Designing a Minibinder for Escherichia coli YfcL

A binder for this site on YfcL, an uncharacterized protein of Escherichia coli, has two kinds of chemistry to satisfy. The target's helices display aromatic and aliphatic side chains, with glycines leaving shallow hollows between them, while acidic residues and a loop lie alongside. The problem is to cover the nonpolar surface without stripping water from polar groups that then find no partner.

Target sequence: MIAEFESRILALIDGMVDHASDDELFASGYLRGHLTLAIAELESGDDHSAQAVHTTVSQSLEKAIGAGELSPRDQALVTDMWENLFQQASQQ

Starting binder, 69 residues: MSREARRALRILEDLARALGGDNIFVRVLARRYREARELEERGDEASIKEAEQIFKAVERLASYLLSLR

In silico complex, binder last:
Amino acid sequence: MIAEFESRILALIDGMVDHASDDELFASGYLRGHLTLAIAELESGDDHSAQAVHTTVSQSLEKAIGAGELSPRDQALVTDMWENLFQQASQQ
Amino acid sequence: MSREARRALRILEDLARALGGDNIFVRVLARRYREARELEERGDEASIKEAEQIFKAVERLASYLLSLR
């Protein structure tokens, strides 16, 4: 369940690489790092739902933003891409 | 050059050594690094803050990519 959901998101990321702008490549790689961390964290707990993935990744991004990791432009880029990827993976 | 810039440069150099200078992520991150250096050189508070944000993101993504090896 959780591994299959992660695989769907990673496949969507891989599918955009050939046509991605430099900004999209940055955002996709940055998100992949947060997703990998979130999945590892969730595997140690009891909630393996798609909503738990969304919450955990979103919290991880919020923490990074609060620590000053992203310019305002990159914040918008990363958060918009994350929501689109989550919606697409959820519709499968 | 700031501490954030030095850390970002160091790990970006490690990434280039590991993946090759022609690797697409190495090129993307190098461009962002150069943009941040230009902002830092402007010297005003807002530009320096934005540069720090970019350097930290470069460091994080480069660190992640190195961890995959």

Every structure and outcome here is a prediction drawn from a modelled interface, not a measurement. The binder meets the target through its second and third helices. Each mutant carries one or more swaps and is compared with the template, the best design so far, which is initially the starting binder.

1. F25Y adds a hydroxyl to a helix 2 ring that rests against target L25. Applied to this binder, the swap probably yields a looser predicted complex, and the template is unchanged. The tyrosine still meets L25, and binder E50 gains a contact with target S71, so the contacts do not explain the apparent loss.

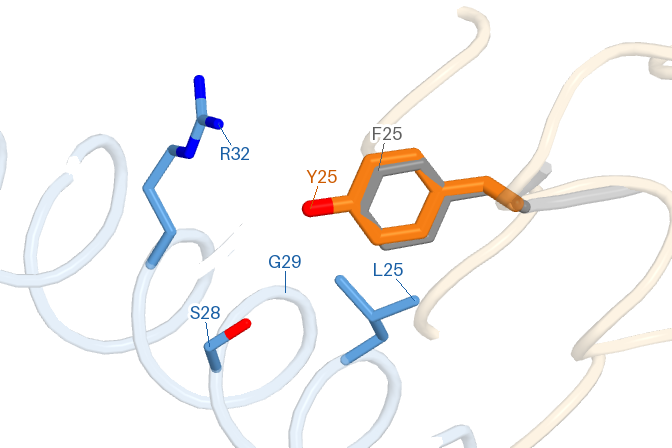
F25Y is shown with target L25, S28, G29 and R32, with the old side chain gray, the new one orange and the target's residues blue. Dashes in these pictures mark polar contacts in a single prediction; the discussion ignores those that don't recur across predictions.

2. V28N+L61W+Y64S alters both contact helices. In the template, V28 touches target D22, L25 and F26; L61 covers target F26 and G29; and Y64 lies against target R32 and G33 while hydrogen bonding to T36. The prediction, in short, is much worse binding, and none of the swaps is kept. N28 hydrogen bonds to the target backbone at D22 and F26, and W61 does so at F26 and G29, but S64 retains only G33. The new bonds may not repay the cost of burying polar groups and removing the tyrosine ring, although no single swap can be blamed.

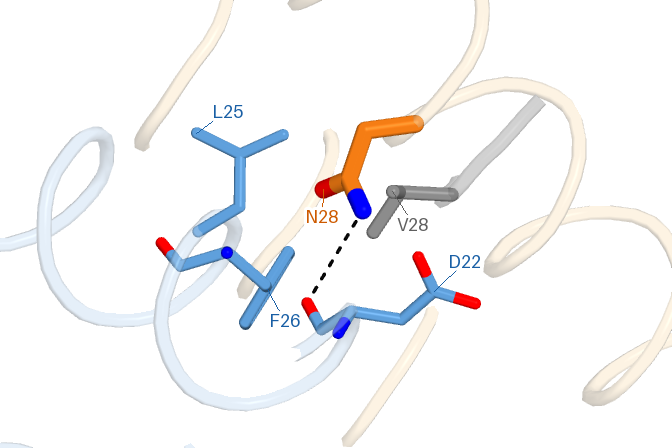
V28N is shown with target D22, L25 and F26.

3. R32W replaces a helix 2 arginine that forms salt bridges with target D23 and D74, leans on F26 and sits near the like charge of R73. Relative to the template, predicted affinity decreases sharply, and the swap is dropped. The mutant has no reliable placement on the target, so new contacts cannot be assigned. A likely cause is that a bulky, neutral indole cannot balance the two carboxylates.

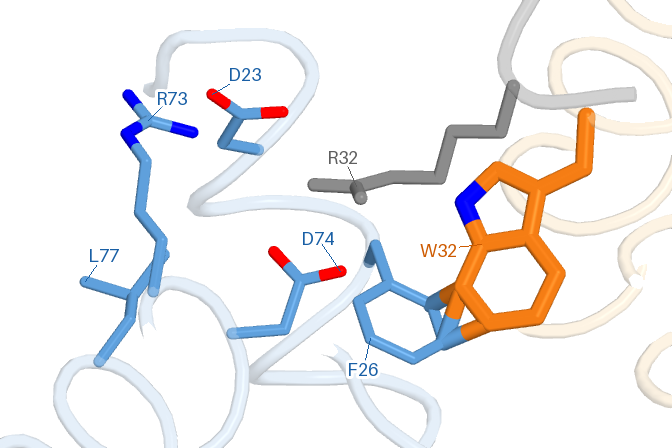
Binder swap R32W is shown with target D23, F26, R73, D74 and L77.

4. L61V shortens the helix 3 side chain that covers target F26 and G29. The swap yields a binder predicted to be much looser, so leucine stays. Valine still touches both residues and adds target Y30, but binder K56 loses its hydrogen bond to the backbone of target A67, and binder Y64 loses its contacts with target R32 and T36. This suggests that the shorter, beta-branched side chain changes how the whole helix sits.

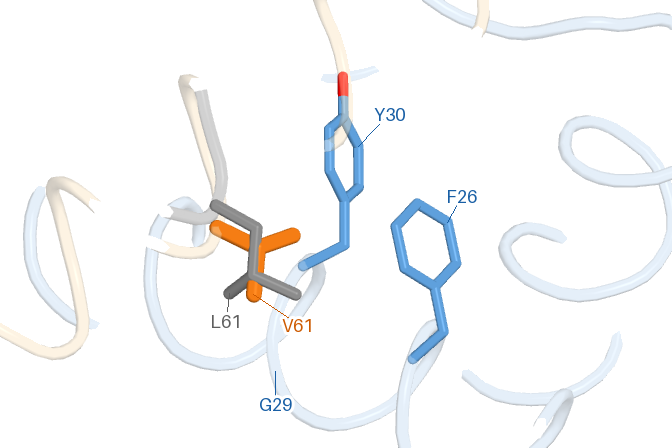
L61V is shown with target F26, G29 and Y30.

5. A30V+Q53V+Y64R changes an alanine with no consistent target contact, a glutamine lying against target loop residues G68, L70 and S71, and the tyrosine that meets target R32, G33 and T36. Much worse binding is expected, and the template stands. The modelled complex is too uncertain to read contacts from. Valine may be too short to reach the loop, and arginine may be a poor substitute for a ring near target R32, but the three effects cannot be separated.

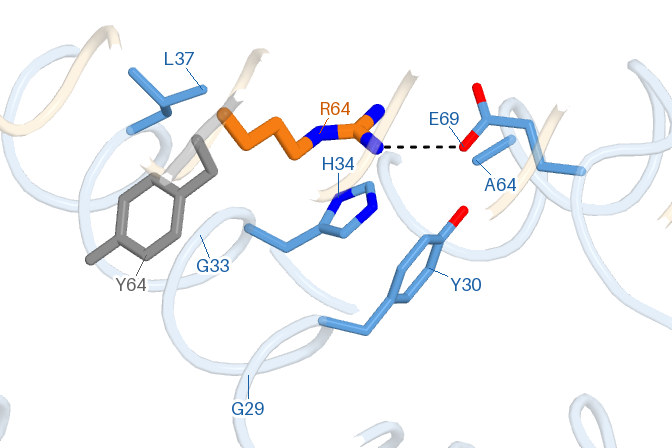
Y64R is shown with target G29, Y30, G33, H34, L37, A64 and E69.

6. R60N replaces a helix 3 arginine that lies along target Y30, hydrogen bonds to H34 and forms a salt bridge with E69. Computed affinity falls far below that of the template, which keeps its arginine. Asparagine manages only a hydrogen bond to E69, and binder K56 loses its bond to the backbone of target A67. The position appears to need both reach and positive charge, and a short amide supplies neither.

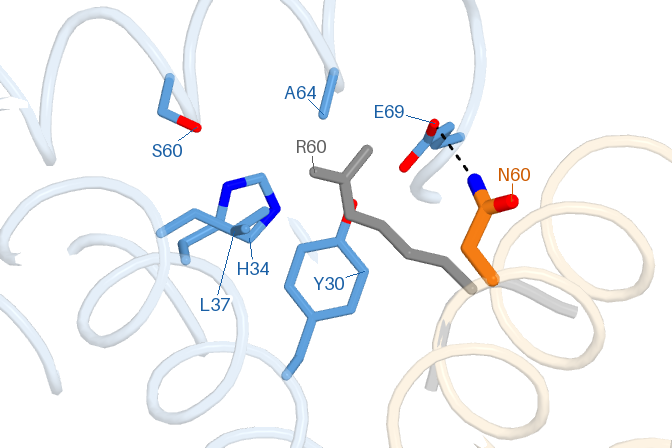
R60N is shown with target Y30, H34, L37, S60, A64 and E69.

7. R32N puts a small polar residue in place of the binder arginine that pairs with target D23 and D74 and touches F26. It yields a much looser binder in the prediction and is discarded. No dependable binding geometry emerges. Since asparagine and tryptophan both fare badly here, lost charge is a more plausible common cause than excess bulk.

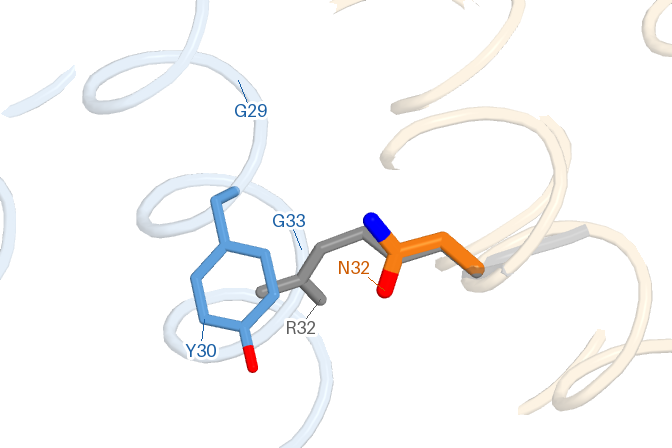
Binder swap R32N is shown with target G29, Y30 and G33, with the old binder superimposed on the new pose.

8. F25Y+E52S+A57G changes the ring on target L25, a glutamate that grazes target G68, and an alanine that touches target F26 and shares a backbone-to-backbone hydrogen bond with E69. In short, better binding is predicted, and this mutant becomes the template. Y25 only brushes target L25, S28 and G29, while S52 still grazes G68. G57 keeps the backbone bond, but neither it nor binder V28 now rests on target F26. Removing the methyl group might let helix 3 settle against the loop, yet the contacts show no clear gain. F25Y alone is probably unfavorable, which points toward the other swaps or the combination.

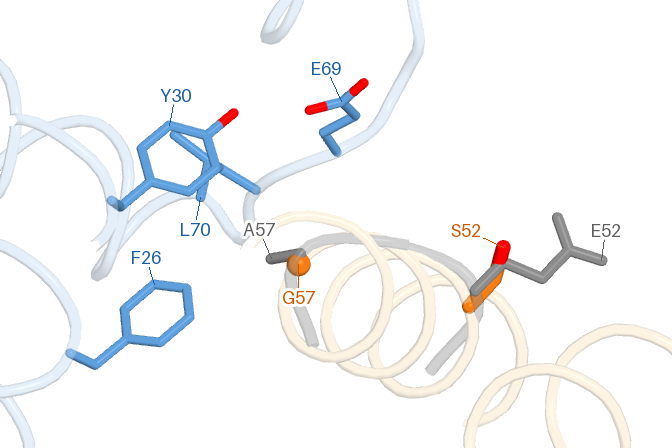
A57G and E52S are shown with target F26, Y30, E69 and L70.

9. V28A trims a helix 2 side chain that now touches target D22 and L25. Predicted affinity is maintained at about the template's level, and valine is retained. Alanine reaches the same two residues, while binder Y25 and R31 gain packing against target L25 and D22, respectively. These neighbors may make up for the lost bulk.

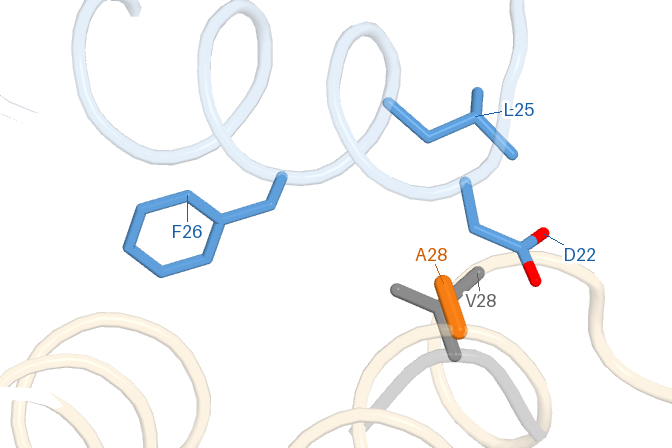
V28A is shown with target D22, L25 and F26.

10. E50L replaces a helix 3 glutamate that has no lasting contact with the target. The swap yields a binder predicted to be tighter and joins the template. Leucine settles against target S71, extending the interface along the loop. The gain plausibly comes from this added packing, perhaps helped by removing a negative charge near an acidic site.

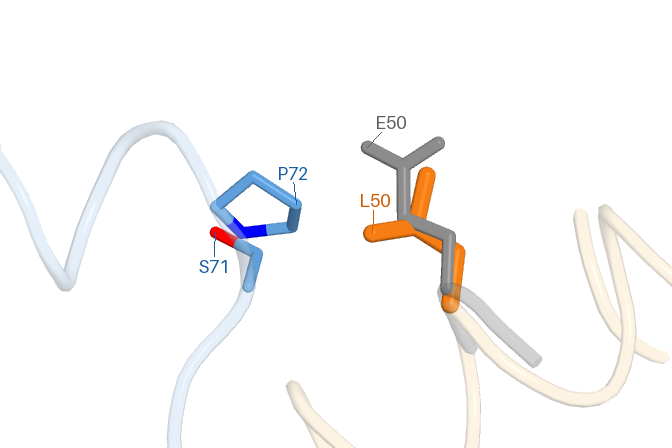
E50L is shown with target S71 and P72.

11. Y64F removes the hydroxyl from the tyrosine that hydrogen bonds to target T36 and lies against target R32 and G33. The expected result is better binding, and the swap is carried forward. Phenylalanine keeps G33, leaves R32 and T36, and nestles among target Y30, H34 and L37. With no hydroxyl to satisfy, the ring seems free to take a more nonpolar seat that is worth more than the hydrogen bond.

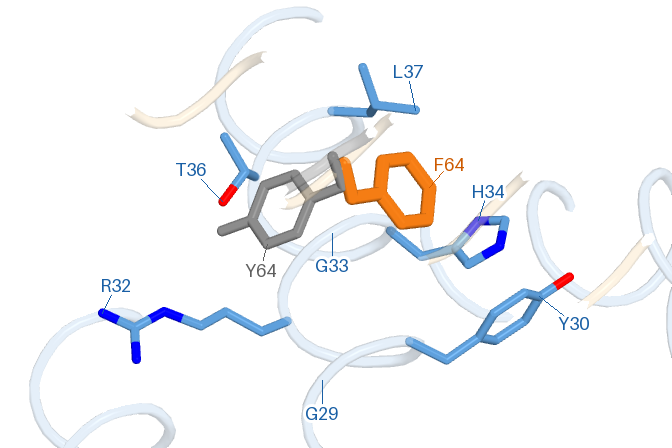
Y64F is shown with target G29, Y30, R32, G33, H34, T36 and L37.

12. R31N replaces the helix 2 arginine that forms a salt bridge with target D22. Modelled affinity holds roughly steady, and the template is unchanged. Asparagine makes only glancing contact with D22, while binder Y25 gains target G29 and binder L68 gains target T36. The salt bridge may contribute little, as is common for ion pairs exposed to water, or the new contacts may offset its loss.

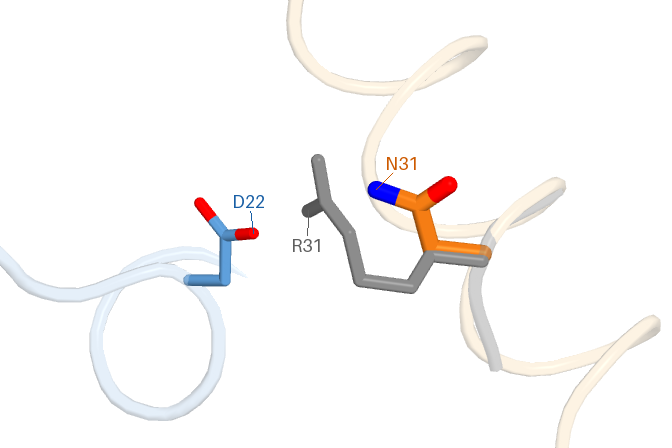
R31N is shown with target D22.

13. R32K changes the cationic side chain that bridges target D23 and D74 and rests on F26. It yields a binder predicted to be about equivalent to the template, so arginine remains. Lysine preserves both salt bridges and the F26 contact, and binder L68 gains target T36. Set beside tryptophan and asparagine, this result suggests that the position needs a positive charge on a long, flexible chain.

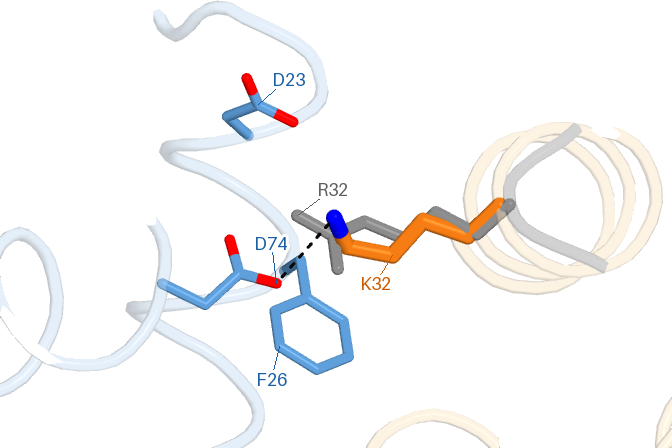
Binder swap R32K is shown with target D23, F26 and D74.

14. L68R puts a charge near the end of helix 3, where leucine only skims target T36. The prediction is essentially no change in binding, and the swap is not adopted. The new arginine lies against target R32, bringing like charges together, and binder Y25 gains target G29. Added packing and repulsion may cancel, or this peripheral position may simply matter little.

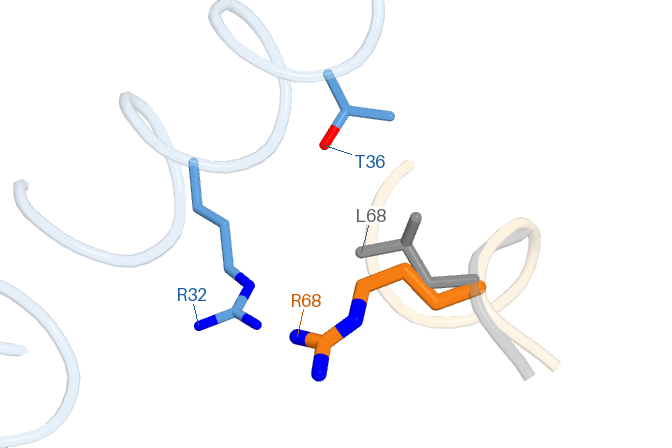
L68R is shown with target R32 and T36.

The best design overall is mutant 11, which carries F25Y+E50L+E52S+A57G+Y64F. It is predicted to bind far better than the starting binder, and its interface is modelled with confidence.

Final sequence: MSREARRALRILEDLARALGGDNIYVRVLARRYREARELEERGDEASIKLASQIFKGVERLASFLLSLR

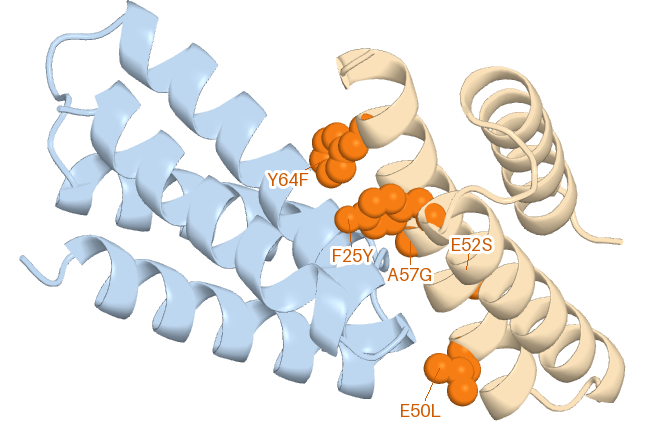
The whole final complex is shown with the target pale blue, the binder pale orange and the side chains that differ from the start as orange spheres.

The predictions favor a binder with two long, positively charged anchors. Binder position 32 takes arginine or lysine to pair with target D23 and D74, and binder R60 reaches across target Y30 to E69. The salt bridge from binder R31 appears dispensable, and there is also some latitude at binder positions 28 and 68.

For the nonpolar surface, the predictions favor leucine at binder position 61 over target F26 and G29, and phenylalanine at 64 against target Y30, G33, H34 and L37. Binder I24 and L29 cover target L25 and F26, though neither is varied here. Along the target loop, the favored design places leucine at position 50 against target S71 and keeps the hydrogen bonds from binder positions 56 and 57 to the backbone of target A67 and E69. Glycine at 57 is supported only in company with F25Y+E52S.

The swaps to avoid, on these predictions, are neutral replacements at binder positions 32 and 60 and a shorter, branched residue at 61. Serine or arginine at 64 is also suspect, although each appears only alongside other swaps.